# A minibinder on a helix-turn-helix domain protein

The surface covered by this 66-residue minibinder was made mostly of helices and loops, with charged side chains lying beside aromatic ones. It belonged to the target, a helix-turn-helix domain protein from Streptosporangiales. All structures and binding outcomes here were computed, not measured.

Target: MSTPRIETFRGRQLRKELHRLREEAGFSTDEVAEKLDWSKAKISRIETGKSRVTPSDVRLLVETYAIKDEREREALVTLAREARRKGWWHNYPGVFASTYVGLEAEATSLRTYETQLVPGLMQTERYMRALIRAAHAEMAVDETEQRVSARKERKELLRQEEPTRLWVILDEAVLRRPVGGPEVMREQLAHLIELSELPQVHLQVLRFEAGAHASMGVSFTILDTPSANNTGVVFVEHLSGHLYLDDEPDYGRYTLAFEHLRAKAGDPDDTVALIERLRSDFQQ

Starting binder: MMSLEEVEDFLEENSLNDDQAMELYREILDSTTDRQYALIVLFIFQDIFGDEFDDFFDYYRKWKRR

Computed backbone of the complex, before any changes:
Amino acid sequence: MSTPRIETFRGRQLRKELHRLREEAGFSTDEVAEKLDWSKAKISRIETGKSRVTPSDVRLLVETYAIKDEREREALVTLAREARRKGWWHNYPGVFASTYVGLEAEATSLRTYETQLVPGLMQTERYMRALIRAAHAEMAVDETEQRVSARKERKELLRQEEPTRLWVILDEAVLRRPVGGPEVMREQLAHLIELSELPQVHLQVLRFEAGAHASMGVSFTILDTPSANNTGVVFVEHLSGHLYLDDEPDYGRYTLAFEHLRAKAGDPDDTVALIERLRSDFQQ
Amino acid sequence: MMSLEEVEDFLEENSLNDDQAMELYREILDSTTDRQYALIVLFIFQDIFGDEFDDFFDYYRKWKRR
């Protein structure tokens, strides 16, 4: 599950203040865009938090809105600087969901190892909701519904005319953690079995008995595209952020790790038998 | 070639409209073959100009296929 763009508290404070100042100055977004030679959408994106406003943008806006108080002008510019997370891209926190979805939609195959979660393409709606609530306890109901709808739409990749091939290795813990409680988890496990029947879906479990392995504590997805050599991207997700790796050494490293995991995982028939047993256990 | 820090700093201190941003973005990608660098440049531009402006991703995709 990819993390949505993270807006800082300072950024949210600034965009709300800029919206207020525009209205007090009596300008529409169209009028501001015309004055600054910006697209009509740029002002809207800034005020709704869909993009970050920069210090240089703020300077233009405070001039346009005729803010005379120098302390107020500097406070707004300071908010823009404080909203910046300098070097944030070293750890890629808040990687854009549209970029991941775009890469996923172009991929001919996905190779996924998961330590804790059922992969997004294999999640039921109720499992998705439980995860979103656990990660974002204060999220509004309508935003939750939008995220669930977007993730459900992604599942069509498994049903399209040339379906994406999905190779999944799950740590046993994924199957035992009752995300959303026993009823939700029973439904989720039944869905995994259903999906494993699709010819494009290959599902294996890395049992606890396998011991140490090549990817201790690290979930990842290798997204392979249809073009020539070295067109895959590795996606690594962790609690403080996630990482996109698009170079040949990293692609090779994760490909090798996945092959080692595949070798230690149980075969597909053993996987289905385990999932059936665990599903029955949740009824108790 | 600009470092990732120089790209980010430039965008912070120079307000660009969407056309100017796209022009600069293409120039930066066209000046490199470093795939990881290009991917991070994409993310920097999407942070500042929004990921609903998919032209950055479209150009990155074409650039990557070269």

The binder's first helix lay against target Ser56, Arg84 and Trp89, its third ran past Arg52, Trp89 and Thr99, and its fourth reached Glu106 and Asp246. Each variant was compared with the baseline, the best design up to that point. Throughout, changed residues belong to the binder and their contact partners to the target.

## 1. p.Arg35Glu + p.Ile40Gly + p.Arg61Glu

In the third helix, Arg35 hydrogen-bonded to target Asn230 and Ile40 rested on Trp89. In the fourth, Arg61 formed a salt bridge with Glu106. Bearing these changes, the binder was predicted to bind more strongly, and it became the baseline. The pose shifted and none of the new residues kept a steady partner, so the contacts did not explain the gain.

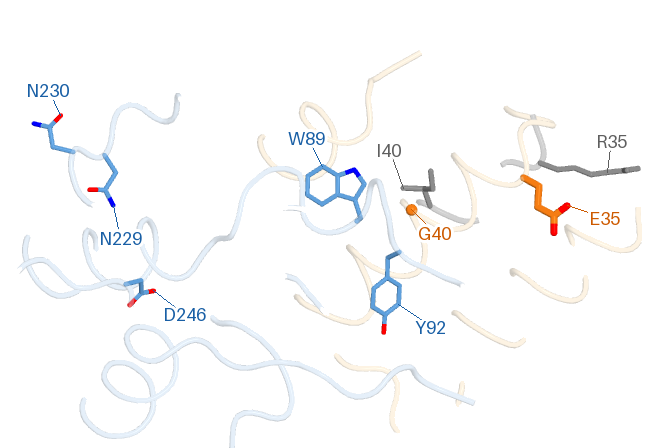
Changes p.Arg35Glu + p.Ile40Gly near target Trp89, Asn230 and Asp246, with old side chains gray, new ones orange and target residues blue. Dashes in these pictures mark polar contacts in a single prediction; a bond that most other predictions lack is treated as absent in the text.

## 2. p.Leu4Arg + p.Ile44Arg

Leu4, in the first helix, and Ile44, in the third, both leaned on target Trp89. Should both become arginine, the prediction ran, recognition would deteriorate, so the baseline stood. In a shifted pose, the arginines paired with Asp246 instead. These salt bridges apparently did not repay the lost nonpolar contact with tryptophan.

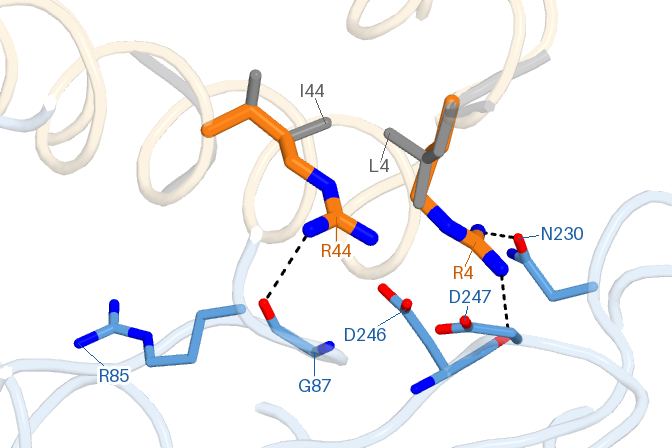
Changes p.Leu4Arg + p.Ile44Arg near target Asp246 and Asp247, with the old binder overlaid on the new pose.

## 3. p.Leu11Arg + p.Glu13Arg

On the first helix, Leu11 grazed target Thr54 and Ser56, while Glu13 paired with Arg59. There was reason to expect much weaker binding, and the variant was dropped. No reliable pose emerged. Added positive charge may have been repelled by this arginine-bearing region.

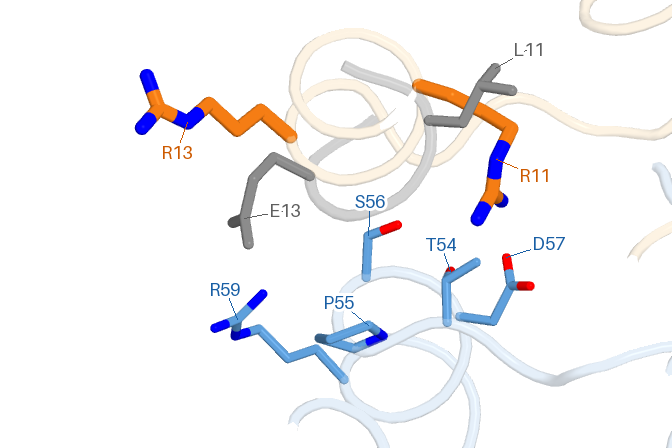
Changes p.Leu11Arg + p.Glu13Arg, overlaid on the baseline pose, near target Thr54, Ser56 and Arg59.

## 4. p.Leu4Ile + p.Phe43Trp

Leu4 touched target Trp89, and Phe43, in the third helix, lay against Thr3, Trp88, Tyr92 and Pro93. With these changes, the modelled association seemed to improve, and both were kept. Ile4 had no steady partner, Trp43 met Thr3 and His90, and binder Glu12 gained a salt bridge to Arg84. The larger ring may have fitted better, although neither change was tried alone.

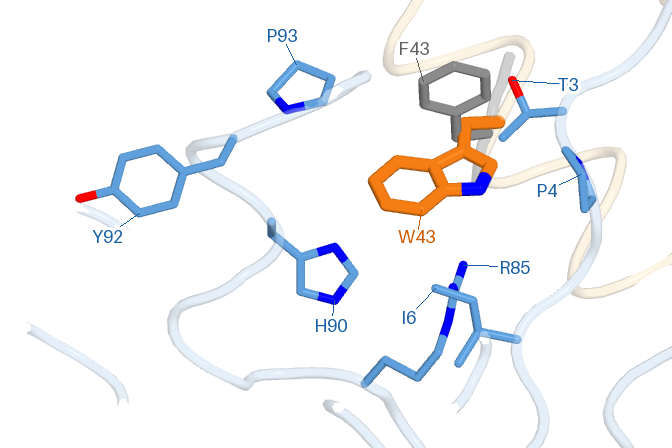
Change p.Phe43Trp near target Thr3, His90, Tyr92 and Pro93.

## 5. p.Glu12Gln + p.Ile48Val

Glu12, in the first helix, bridged target Arg52 and Arg84 while its backbone bonded to Ser56. Ile48, in the third, contacted Arg52 and Thr54. Relative to the baseline, the pair was predicted to disfavor complex formation sharply, and was discarded. The binder could not be placed with confidence. Glutamine keeps glutamate's shape without its charge, suggesting that the salt bridges mattered, though the smaller valine could share the blame.

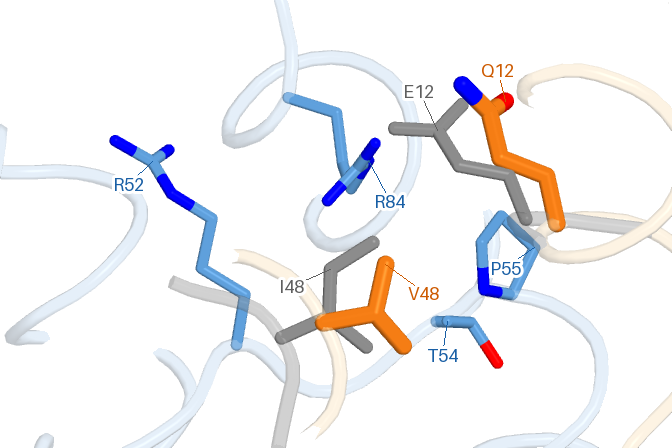
Changes p.Glu12Gln + p.Ile48Val near target Arg52, Thr54 and Arg84.

## 6. p.Ile4Ala + p.Glu12Asp

Ile4 lacked a steady partner, whereas Glu12 engaged target Arg52 and Arg84. Applied together, these changes yielded a tighter predicted binder, the new baseline. Asp12 preserved the salt bridges and the backbone bonding to Ser56, and Ala4 remained free. A shorter acid has less flexibility to lose on binding, which possibly helped, but the contacts showed no clear cause.

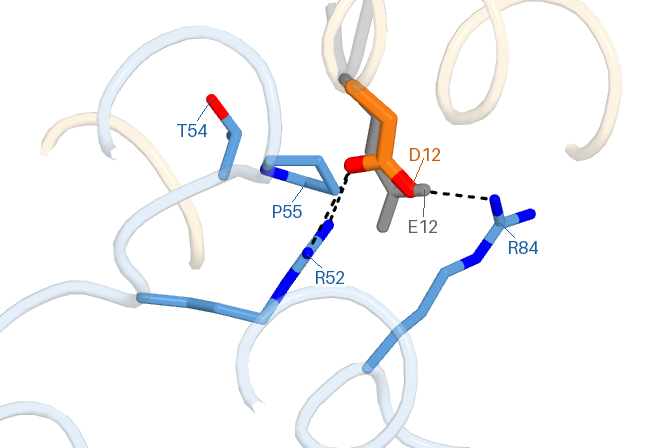
Change p.Glu12Asp near target Arg52, Pro55 and Arg84.

## 7. p.Glu35Arg + p.Gly40Ile + p.Asp47Trp + p.Glu61Arg

Positions 35, 40 and 61, all without steady partners, regained their starting residues. Asp47, in the third helix, had formed salt bridges with target Arg5 and Arg52. Bearing this set, the binder was computed to bind more strongly, and all four changes were carried forward.

In a shifted pose, Trp47 packed among Ile6, Glu7, Lys50, Ser51, Arg52, Trp88 and Phe96, retaining the backbone bond to Arg52. Arg35 bonded to Ser227, Ile40 returned to Trp89, and Arg61 touched Glu106. An indole ring suits both aromatic neighbors and the long stems of lysine and arginine. Its burial plausibly contributed, though the reversions may have too.

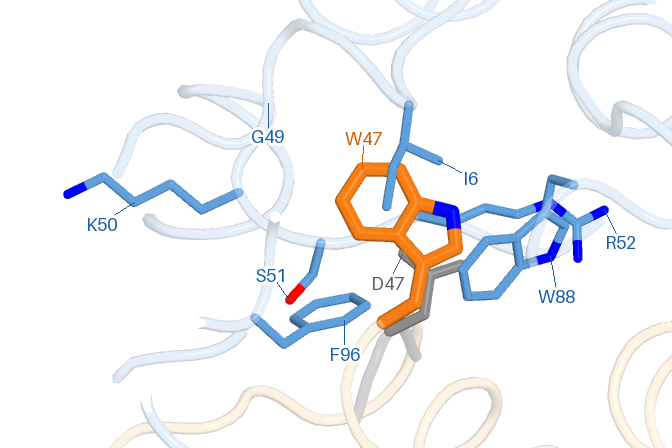
Change p.Asp47Trp near target Ile6, Arg52, Trp88 and Phe96, with the old binder overlaid on the new pose.

## 8. p.Asp12Leu + p.Leu42Phe + p.Phe49Leu + p.Tyr60Arg

Asp12 paired with target Arg52 and Arg84, and the backbone of Phe49, in the third helix, bonded to Arg45. Leu42 and Tyr60 only brushed Thr99 and Leu103, respectively. Were these changes made, recognition was expected to deteriorate severely, so none was kept. No dependable pose was found. Leucine cannot balance arginine's charge, making position 12 one suspect among several.

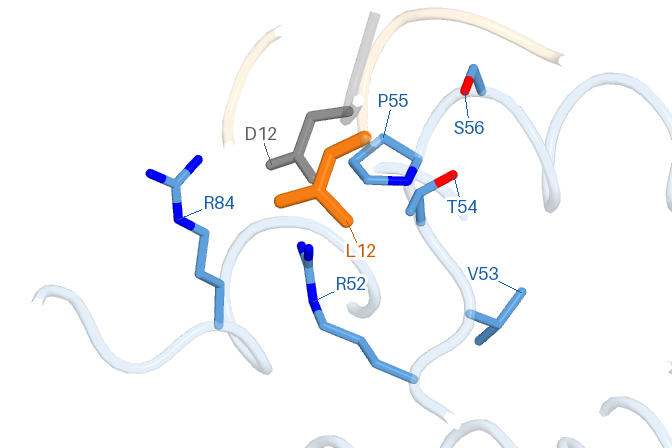
Change p.Asp12Leu, overlaid on the baseline pose, near target Arg52, Ser56 and Arg84.

## 9. p.Glu5Leu + p.Ile44Met

Glu5, in the first helix, paired with target Arg84 and bonded to the Gly87 backbone. Like Ile44, it also touched Trp89. There was reason to expect weaker binding, and the baseline was retained. Both new residues still met Trp89, and Leu5 reached Lys86, but the polar links at position 5 vanished, as did binder Gln46's bond to Thr99. Nonpolar contact seemed a poor substitute.

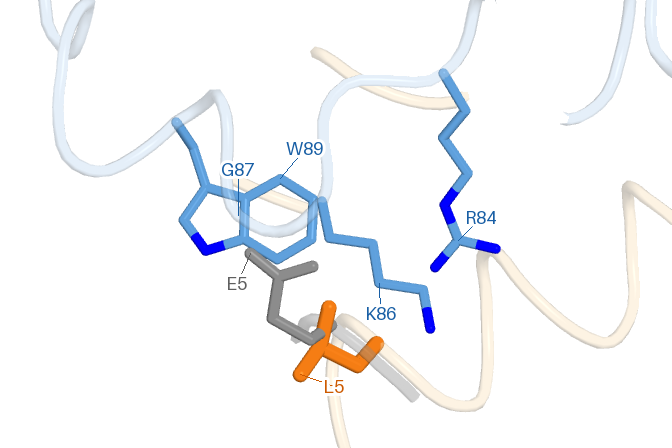
Change p.Glu5Leu near target Arg84, Lys86, Gly87 and Trp89.

## 10. p.Glu5Tyr + p.Asp12Tyr + p.Gln36Tyr + p.Phe57Leu

Glu5 and Asp12 both engaged target Arg84. Gln36, in the third helix, lay on Asp246, and Phe57, in the fourth, on Gly102. With these changes, the modelled association seemed to deteriorate greatly, and the variant was set aside. Its placement was uncertain. Replacing acids with bulky neutral rings probably undermined the charge pairing, although no change was isolated.

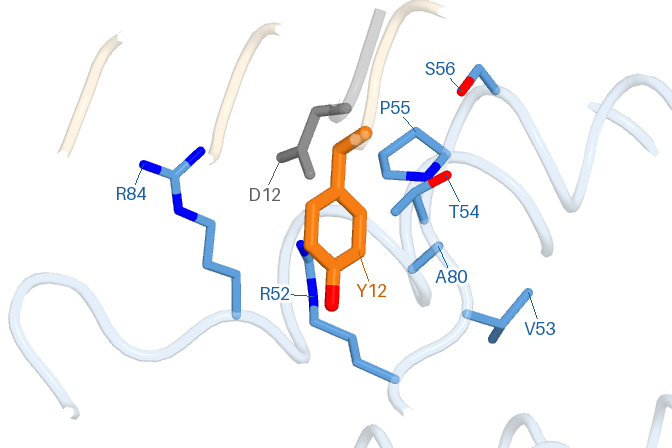
Change p.Asp12Tyr, overlaid on the baseline pose, near target Arg52, Pro55 and Arg84.

## 11. p.Ile40Arg + p.Phe49Leu

Ile40 rested on target Trp89, and the Phe49 backbone bonded to Arg45. Relative to the baseline, the pair was predicted to disfavor the complex heavily, and was not adopted. The pose moved, leaving Arg40 only skimming Trp89 and Leu49 skimming Ser51. The Arg45 bond disappeared, and binder Trp47 lost Phe96. Either change might have unseated the third helix.

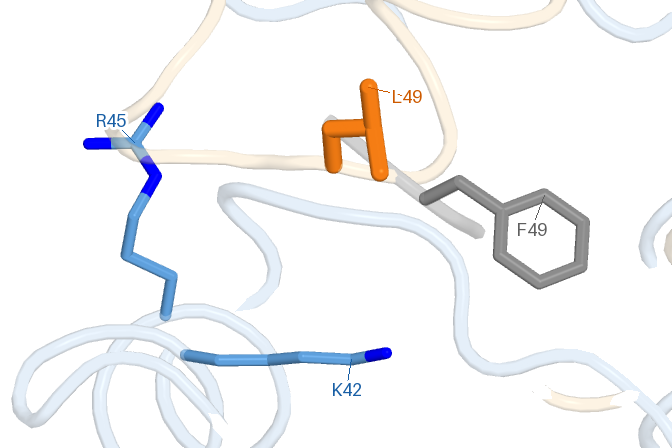
Change p.Phe49Leu near target Lys42 and Arg45.

## 12. p.Phe57Asp + p.Lys64Arg

On the fourth helix, Phe57 covered target Gly102, and Lys64 paired with Glu106. Applied to the baseline, these changes yielded a far looser predicted binder, which was rejected. No credible pose resulted. Since arginine preserves lysine's charge, the likelier cause was the loss of the aromatic ring at position 57.

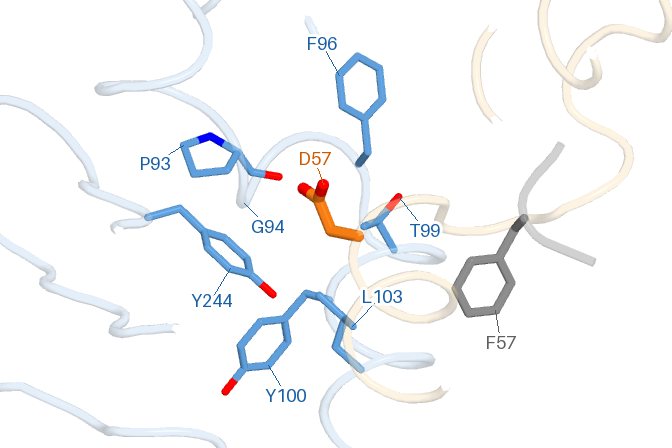
Change p.Phe57Asp, overlaid on the baseline pose, near target Phe96, Thr99 and Leu103.

## 13. p.Leu16Phe + p.Leu39Lys + p.Ile40Met + p.Leu42Ile

Leu16, in a loop, grazed target Trp38 and Lys42. In the third helix, Leu39 and Leu42 brushed Thr99, and Ile40 touched Trp89. Bearing these changes, the binder was predicted to bind far less strongly, leaving the baseline in place. In an altered pose, the Phe16 backbone bonded to Lys42 and Met40 moved to Pro93, while Lys39 and Ile42 had no steady partners. Binder Ala4 and Glu5 also left Trp89, a separation that probably outweighed the new contacts.

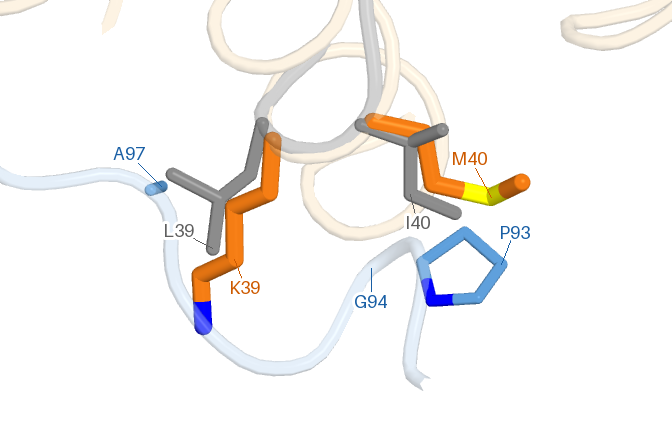
Changes p.Leu39Lys + p.Ile40Met near target Pro93, Gly94 and Ala97, with the old binder overlaid on the new pose.

## 14. p.Leu39Trp + p.Ile40Val + p.Arg65Glu

Leu39 lightly touched target Thr99, Tyr244 and Asp246, Ile40 met Trp89, and Arg65, in the fourth helix, grazed Glu106. Should these changes be made, recognition was expected to worsen, so they were not kept. Val40 stayed on Trp89, but Trp39 and Glu65 found no steady partners. The pose shifted and binder Trp43 lost Pro93, perhaps because the added bulk was poorly accommodated.

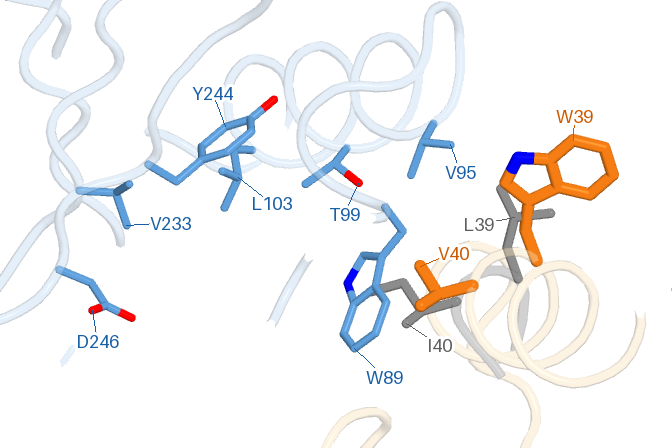
Changes p.Leu39Trp + p.Ile40Val near target Trp89, Thr99 and Tyr244.

## 15. p.Ala4Val + p.Phe49Leu

Ala4 now touched target Trp89, and Phe49 held its backbone bond to Arg45. There was reason to expect much weaker binding, and the baseline remained. Val4 kept Trp89, but binder Glu5 lost it, and Leu49 merely grazed Lys42 and Ser51. The Arg45 bond was again absent, hinting that the phenyl ring positioned the backbone, although the valine may also have contributed.

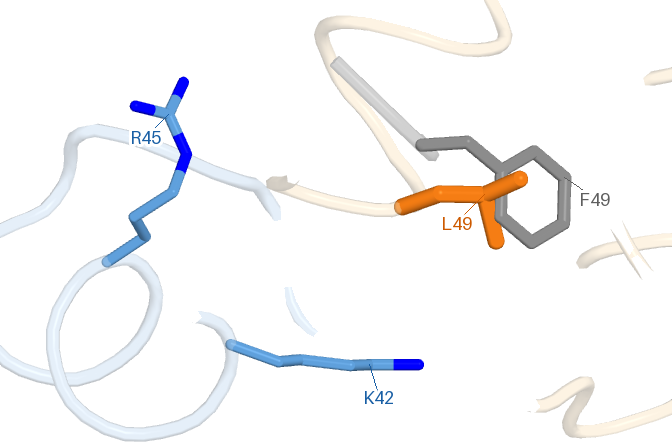
Change p.Phe49Leu near target Lys42 and Arg45.

## The final design

Variant 7 was the best overall, with a confidently modelled interface and far stronger predicted binding than the start. Its net changes were p.Leu4Ala + p.Glu12Asp + p.Phe43Trp + p.Asp47Trp.

Final binder: MMSAEEVEDFLDENSLNDDQAMELYREILDSTTDRQYALIVLWIFQWIFGDEFDDFFDYYRKWKRR

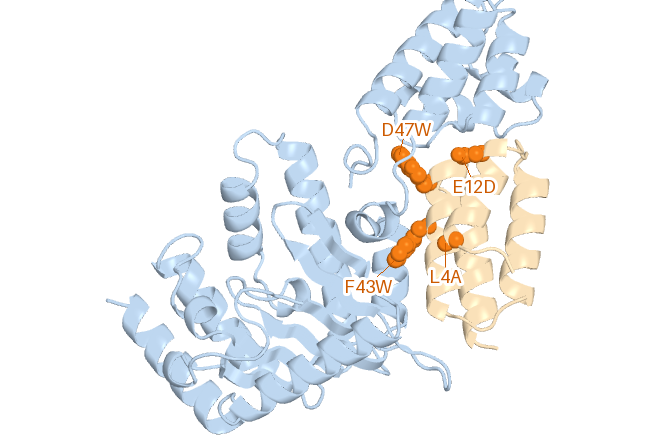
The final complex, with the target pale blue, the binder pale orange and side chains differing from the start as orange spheres.

## What the target wants

The predictions favored acids on the binder's first helix. Residues 5, 8, 9 and 12 gathered around target Arg84, with 8 and 12 also engaging Arg52. Position 12 accepted glutamate or aspartate, whereas every variant with a neutral residue there lost its reliable pose.

On the third helix, they favored tryptophans at 43 and 47 against target Trp88 and Phe96, and isoleucines at 40 and 44 against Trp89, although glycine at 40 had served in an earlier pose. Position 4 did well with small alanine. Phe49 and Phe57 appeared worth keeping, as every variant replacing either was predicted to bind far more weakly.

The modelling argued against stripping acids from the first helix, adding arginines to it, or placing charged side chains at 40 and 44. Because changes always came in groups, each of these preferences remained an inference.